The target was a lipocalin-like domain-containing protein from a Candidatus Bathyarchaeota archaeon.

Target sequence: MSITDFVGTWRLQSVETRKEDGSLHRQGKRKGYLIYSPEGYMGVSFMKEGRTEFASGDIRGGTVDEKIEAFNGYISYSGRFEVKDDKVIHVIEVSLFPNWIGERQERFYSFEDDTLTLSTPLQLVGGMMLSSHLVWEKVRD

Starting nanobody binder, numbered sequentially along the chain: DVQLVESGGGLVQPGGSLRLSCAASESISRSNQLAWYRQGPGEQRELVAVIDRGGETGYADSVKGRFTISRDNAKNMVYLLMSNLRPEDTAVYYCNRPSSSPWGQGTQVTVSS

Predicted starting complex, target first:
């Protein structure tokens, strides 16, 4: 697979976390977009459904608890990407979670029809060894 | 890019112990997760153990109770203490960040009766 196979806009269809043996740990409902540009950049944002609005209309307003909930319900990062064998590498430059800035994160990929599945290797997440599996559908004209 | 250099491999008898070391070229105090992987002959590389920034650990089922990962941020070191070694633990062992490239040369562990 080449860079041109990735280029485009992809809409999130499903998110799963899986245990070491491949069995389902948790499935969640998320909305999001993944964009790969011809220039070799990428951006991804996805969020929980049903996010609670802040009571304040001020973008800088909101309570501590509202900000924590908003942070916990959202993932976003962007940077460059590279394609190698069975992996796409996200070279993260901008990230909601600051600890990812500067990381090179590998994603295993699989194409089937108009879908792209991206998965992480096993990682420590919430005290458990889990992989994440996100199914993306290509957006057409 | 942080370079990670593995060492401490060798030949050991079944039931023996070995401690692997991973020296980092830069500070690892901000590294979110650090991990040991292994690759046996003709096999794919597999995660063995992971340790996060706060010291929480995770292990592959095949090594639980026998292997211990640790990190020393002051010395920029990651360790893998392997106990009760079995022939199936024979592999090249690599230290890396999860979801990171490139890989180091690794260190060979051979468990032979």
């Amino acid at each position: 697979m080449s860079i041109t196979d990735f280029v485009g806009t992809w809409r999130l269809q499903s998110v799963e976390t899986r245990k070491e043996d491949g069995s389902l740990h948790r499935q969640g409902k998320r909305k999001g977009y993944l964009i790969y540009s011809p220039e070799g950049y990428m951006g991804v944002s996805f969020m929980k459904e049903g996010r609670t609005e802040f009571a304040s209309g001020d973008i800088r307003g909101g309570t501590v608890d509202e900000k924590i909930e908003a942070f916990n319900g959202y993932i976003s990062y962007s940077g460059r990407f590279e394609v190698k064998d069975d992996k796409v590498i996200h070279v993260i430059e901008v990230s909601l979670f600051p600890n990812w800035i500067g990381e090179r994160q590998e994603r295993f990929y699989s194409f089937e029809d108009d879908t792209l599945t991206l998965s992480t290797p096993l990682q420590l997440v919430g005290g458990m060894m889990l992989s994440s599996h996100l199914v993306w559908e290509k957006v057409r004209d | 890019d942080v370079q990670l250099v593995e060492s401490g491999g060798g030949l050991v008898q079944p039931g023996g112990s070995l401690r692997l070391s991973c020296a980092a070229s830069e500070s690892i105090s901000r590294s979110n997760q650090l991990a040991w992987y292994r690759q046996g002959p003709g096999e794919q590389r597999e995660l063995v153990a992971v340790i996060d920034r706060g010291g929480e650990t995770g292990y592959a089922d095949s090594v639980k109770g026998r292997f211990t990962i640790s990190r020393d941020n002051a010395k920029n070191m990651v360790y893998l203490l392997m106990s009760n070694l079995r022939p199936e633990d024979t592999a090249v062992y690599y230290c890396n960040r999860p979801s990171s490239s490139p890989w180091g040369q690794g260190t060979q562990v051979t468990v032979s009766s």

All structures and binding outcomes described here were computed, and none was measured.

Relative to the starting design, which served as the reference, N32P/D52N weakened the predicted association with the target. In CDR1, N32 had hydrogen-bonded to target N99 and E103, while D52 in CDR2 had rested against target L124. The variant could not be placed reliably. Proline cannot make asparagine's hydrogen bonds, a plausible cost, though the two replacements were not separated.

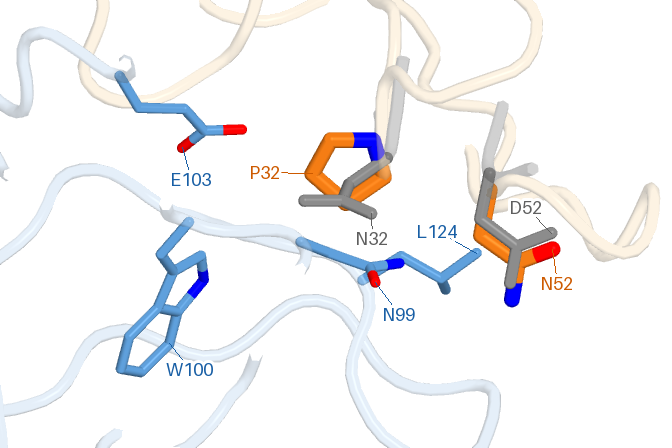
N32P/D52N near target N99, E103 and L124, with old side chains gray, new ones orange and target residues blue. Each close-up shows one of several predicted models, with close polar atoms joined by dashes; the text counts only contacts that most of the models share.

R53N/G58N in CDR2 weakened predicted binding. R53 had only grazed target N99, and G58 had lain at the edge of target L124 and M129. No dependable binding geometry emerged, and such faint original contacts did not explain why.

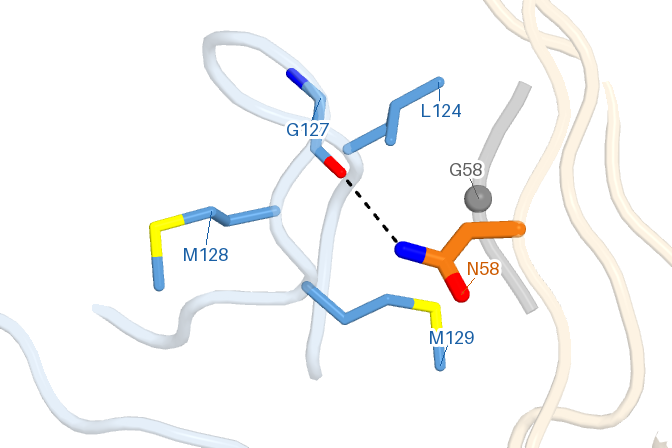
G58N beside target L124, G127 and M129.

Q33Y in CDR1 was expected to lower affinity. Q33 had both lain against target L124 and hydrogen-bonded to its backbone. With tyrosine, the binding mode became uncertain, suggesting that a rigid ring could not stand in for the slimmer, flexible amide.

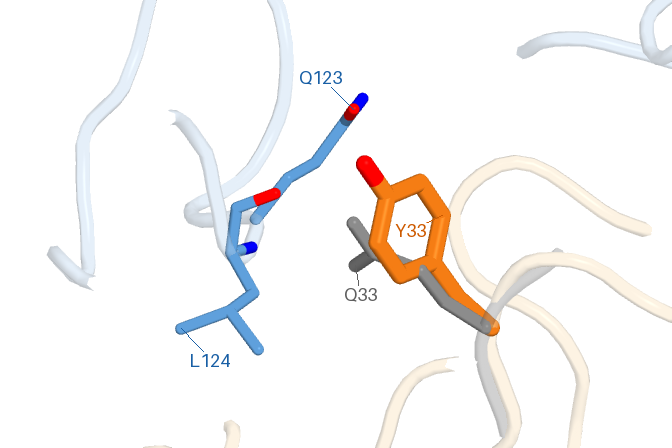
Q33Y laid onto the earlier design's pose, beside target Q123 and L124.

Relative to the reference, V50I greatly strengthened the predicted association. This CDR2 position already met target L124 and M129, and isoleucine kept both while reaching Q123 as well. The extra methylene probably filled space against this largely nonpolar patch, outweighing the loss of binder E56's contact with L124. This variant became the reference.

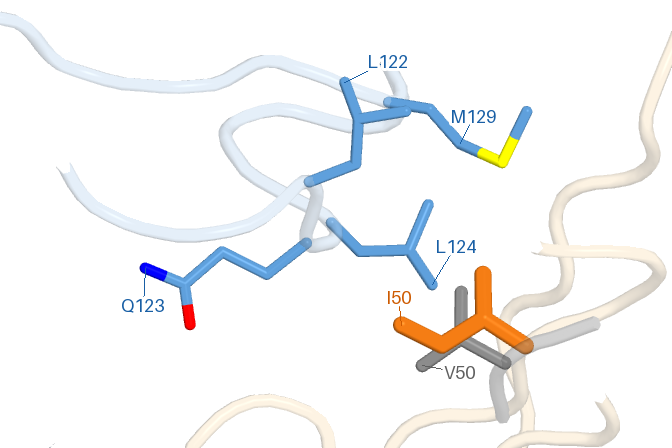
V50I among target L122, Q123, L124 and M129.

I50M/G58Y/S99Y sharply weakened predicted binding. It exchanged the isoleucine lying on target Q123, L124 and M129 for a flexible chain, and put large rings at G58 and CDR3's S99, both in only light contact. The model found no convincing arrangement. Crowding was possible, but no single replacement could be blamed.

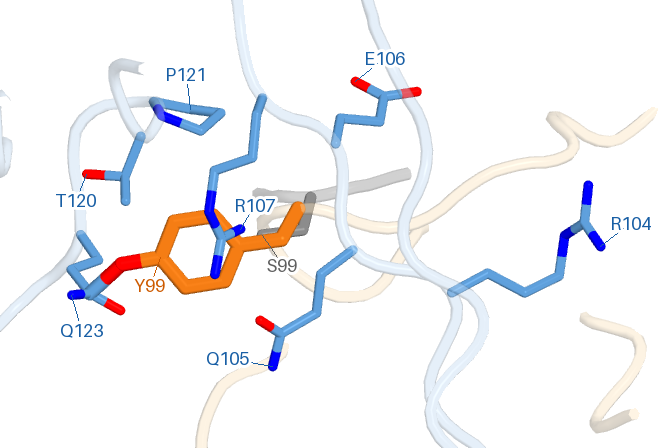
S99Y near target Q105, E106, P121 and Q123.

G58T/S101D was expected to lower affinity substantially, and its placement on the target was unresolved. In CDR3, S101 had hydrogen-bonded to target E106 through both backbone and side chain. Aspartate might have repelled that glutamate unless offset by a nearby positive charge. Alternatively, threonine might have been too bulky where G58 approached target L124 and M129.

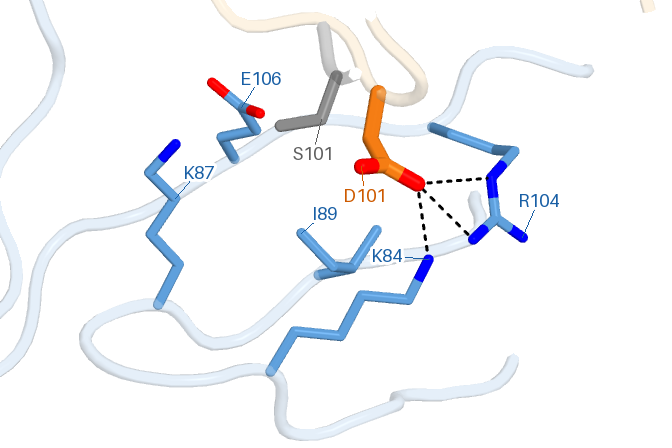
S101D near target K87, R104 and E106.

Against the reference, Y59H/S99N/S101N strengthened the predicted association. Binder residue 99 went from glancing contacts to lying against target F108 and P121, with its backbone hydrogen-bonded to K87. Binder N101 kept only the backbone bond to target E106, and H59 in CDR2 still brushed M129 but left E20. Better seating of CDR3 was a reasonable explanation, although no replacement was isolated. All three were carried into the new reference.

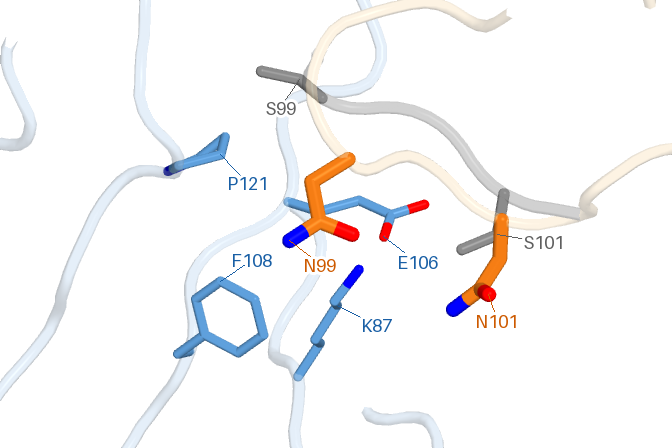
S99N/S101N near target K87, E106, F108 and P121, with the old binder laid onto the new pose.

S29F/T57I markedly weakened predicted binding. Residue 29 in CDR1 had no consistent target contact in either form, and residue 57 in CDR2 stayed at the margin of target L124. The changes came elsewhere: binder N32 lost its hold on target N99, and binder R45 neared the like-charged target K87. A new salt bridge from binder R97 to target E103 and a backbone bond from binder N99 to target E106 apparently did not compensate.

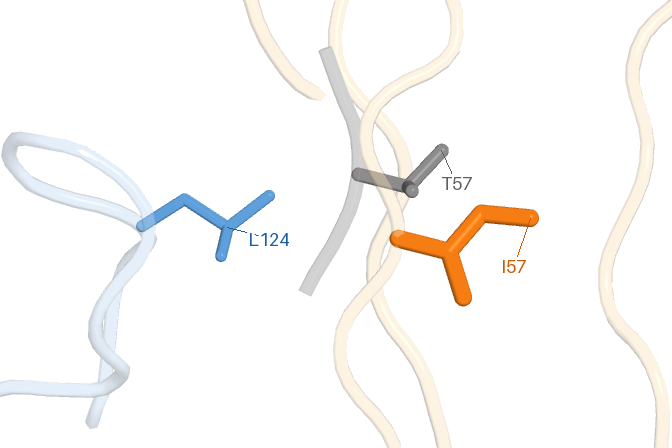
T57I beside target L124.

S100Q in CDR3 was expected to lower affinity. Serine had lightly touched target K87 and E106, whereas glutamine reached the backbone of R104 with a hydrogen bond. That gain did not explain the result, though burying and immobilizing a longer polar chain might have cost more than the bond returned.

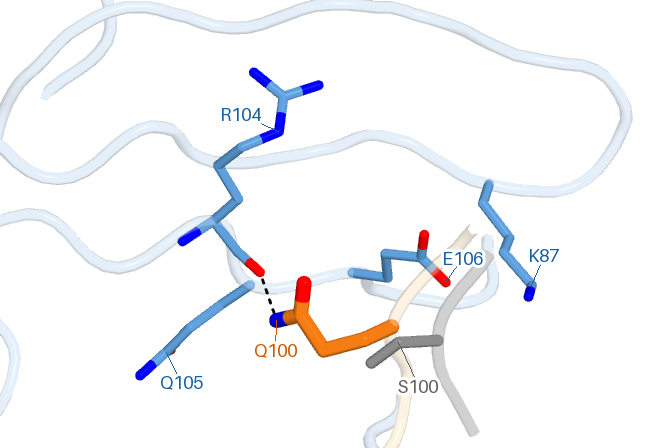
S100Q near target K87, R104 and E106.

Compared with the reference, R53F/T57G greatly weakened the predicted association. F53 lost arginine's slight contact with target N99, while G57 remained peripheral to target L124. Again binder N32 let go of target N99 as binder R97 paired with target E103. The original CDR2 residues may have supported the neighboring CDR1 indirectly.

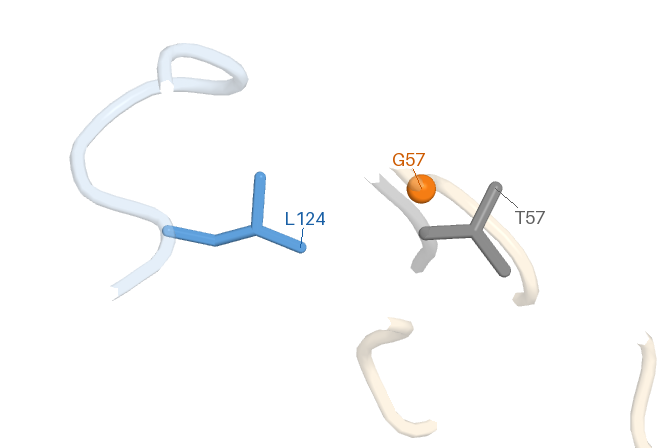
T57G beside target L124.

N99H/N101D left predicted binding essentially unchanged and was not carried forward. Binder H99 still lay against target F108 and P121 but lost the backbone bond to K87. Binder D101 kept its backbone bond to target E106 and formed a salt bridge with K87, while sitting near E106's negative charge. Attraction and repulsion may have roughly cancelled. Aspartate was therefore tolerable here, at least in this setting.

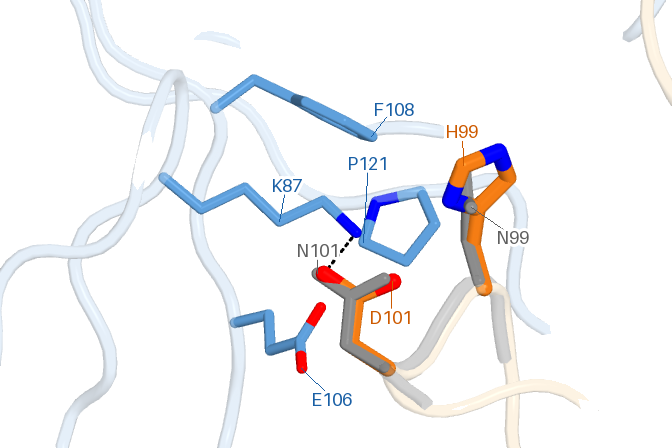
N99H/N101D near target K87, E106, F108 and P121.

R53S was expected to lower affinity. Serine lost the faint contact with target N99, and binder N32's hydrogen bonds and packing there disappeared too, despite the reappearance of the salt bridge between binder R97 and target E103. As a lone replacement, it suggested that R53 mattered more than its direct contact implied, perhaps by positioning CDR1.

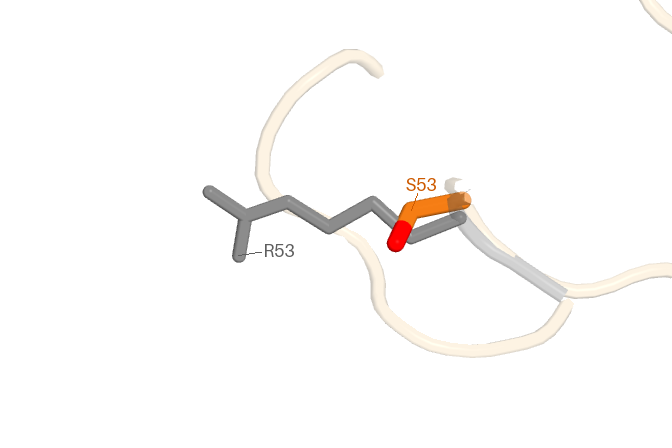
R53S with the old binder laid onto the new pose and no target residue close enough to be drawn.

Relative to the reference, S29F/D52L strengthened the predicted association. Leucine replaced a charged side chain against target L124, a more natural nonpolar pairing, and binder E56 regained contact there. Binder N32 kept its side-chain bond to target N99, lost the bond to that residue's backbone, and now bound E103 through its own backbone. Binder R97 moved near the like-charged target R104. Since F29 made no consistent contact, D52L was the likelier contributor, though it was not tested alone. Both replacements entered the reference.

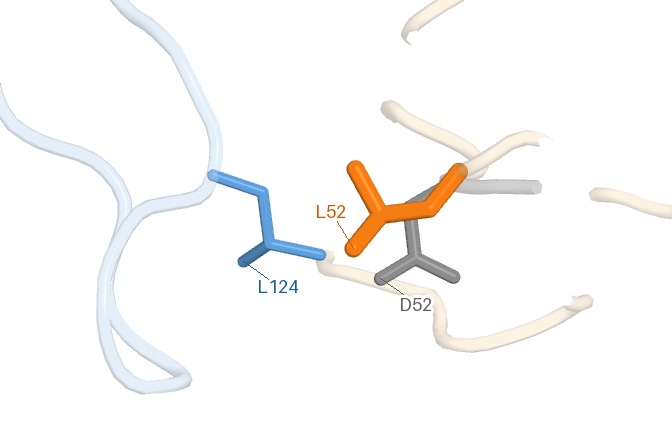
D52L against target L124.

L52I/H59L/S100G strongly weakened predicted binding. I52 still met target L124, L59 only skimmed E20 and M129, and G100 gave up most of serine's contact with E106. Binder I50 lost its packing on target L124 and N32 its packing on target N99, although binder N99 gained side-chain contacts with K87 and F108. Branching nearer the backbone at 52 or a looser CDR3 might have unsettled the fit.

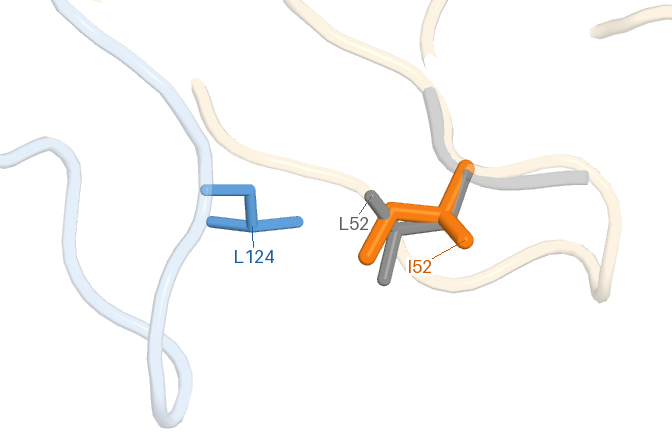
L52I against target L124.

S31G/I50V/L52M was expected to lower affinity considerably. G31 in CDR1 remained marginal to target E103, and M52 still lay on L124. V50 no longer reached target Q123, while binder Q33 lost its packing on Q123 and P98 on P121. Given the earlier effect of V50I alone, its reversal probably accounted for part of the loss.

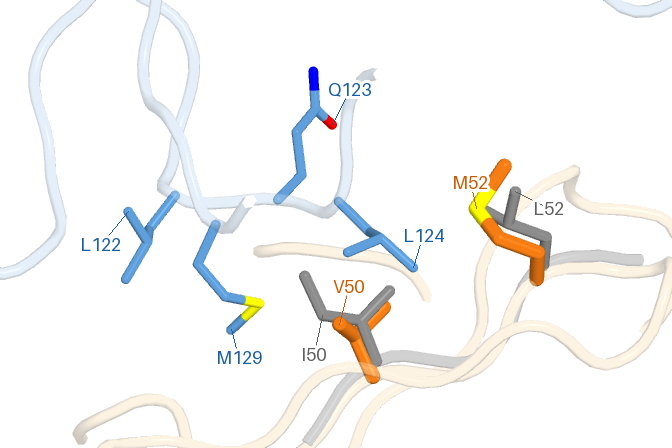
I50V/L52M among target L122, Q123, L124 and M129.

Against the reference, N32M/L52I/N101I greatly weakened the predicted association. M32 lost asparagine's hydrogen bonds and merely brushed target F97 and N99, while I52 stayed on L124. I101 lay against target I89, R104 and E106 and formed a backbone bond with R104, but the binder shifted, undoing Q33's packing on target Q123 and E56's on L124. The new CDR3 contacts apparently could not offset the losses elsewhere.

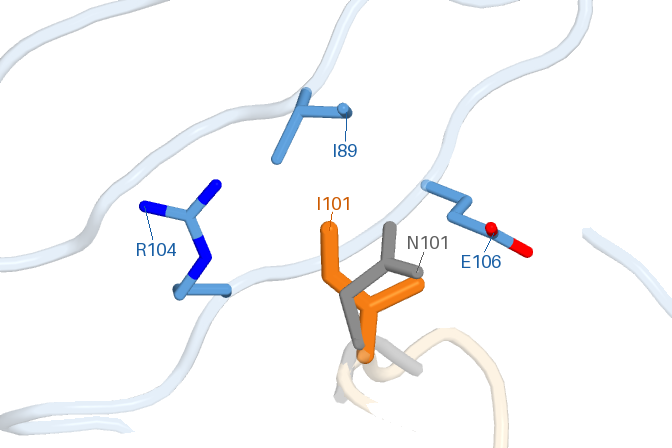
N101I near target I89, R104 and E106, with the old binder laid onto the new pose.

The best design carried S29F/V50I/D52L/Y59H/S99N/S101N. It had a confidently modelled interface and was predicted to bind far better than the starting nanobody.

Its sequence was: DVQLVESGGGLVQPGGSLRLSCAASESIFRSNQLAWYRQGPGEQRELVAIILRGGETGHADSVKGRFTISRDNAKNMVYLLMSNLRPEDTAVYYCNRPNSNPWGQGTQVTVSS

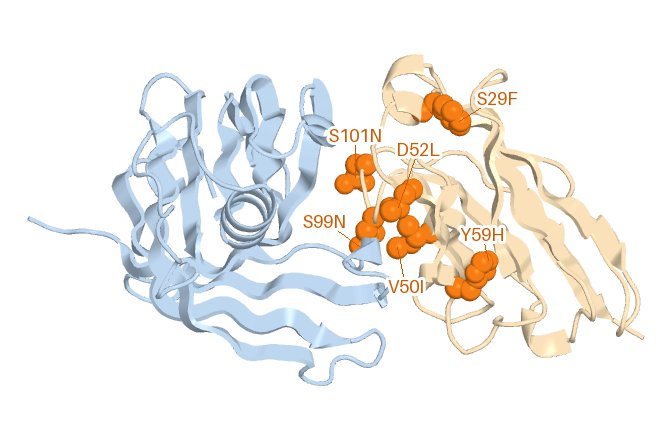
The whole final complex, with the target pale blue, the binder pale orange and side chains that differ from the start as orange spheres.

Overall, the predictions favored closely fitted aliphatic side chains over target L122, Q123, L124 and M129. The clearest preference was isoleucine at binder position 50, accompanied by framework L47 and, less certainly, leucine at 52. Beside this patch, they favored amides in CDR1: Q33 for the backbone of target L124, and N32 for target N99 and E103. R53 was worth keeping despite its slight contact.

In CDR3, the predictions favored P98 against target P121 and Q123, a small serine at 100, and asparagines at 99 and 101, whose backbones bonded to target K87 and E106. Histidine and aspartate together were an acceptable substitute for those asparagines. The changes to avoid were tyrosine at 33, glutamine at 100 and serine at 53. Variants that replaced N32, T57 or G58, or exchanged L52 for isoleucine or methionine, also fared worse, though always alongside other replacements. New salt bridges and hydrogen bonds did not rescue predicted binding when binder N32 lost its hold on target N99.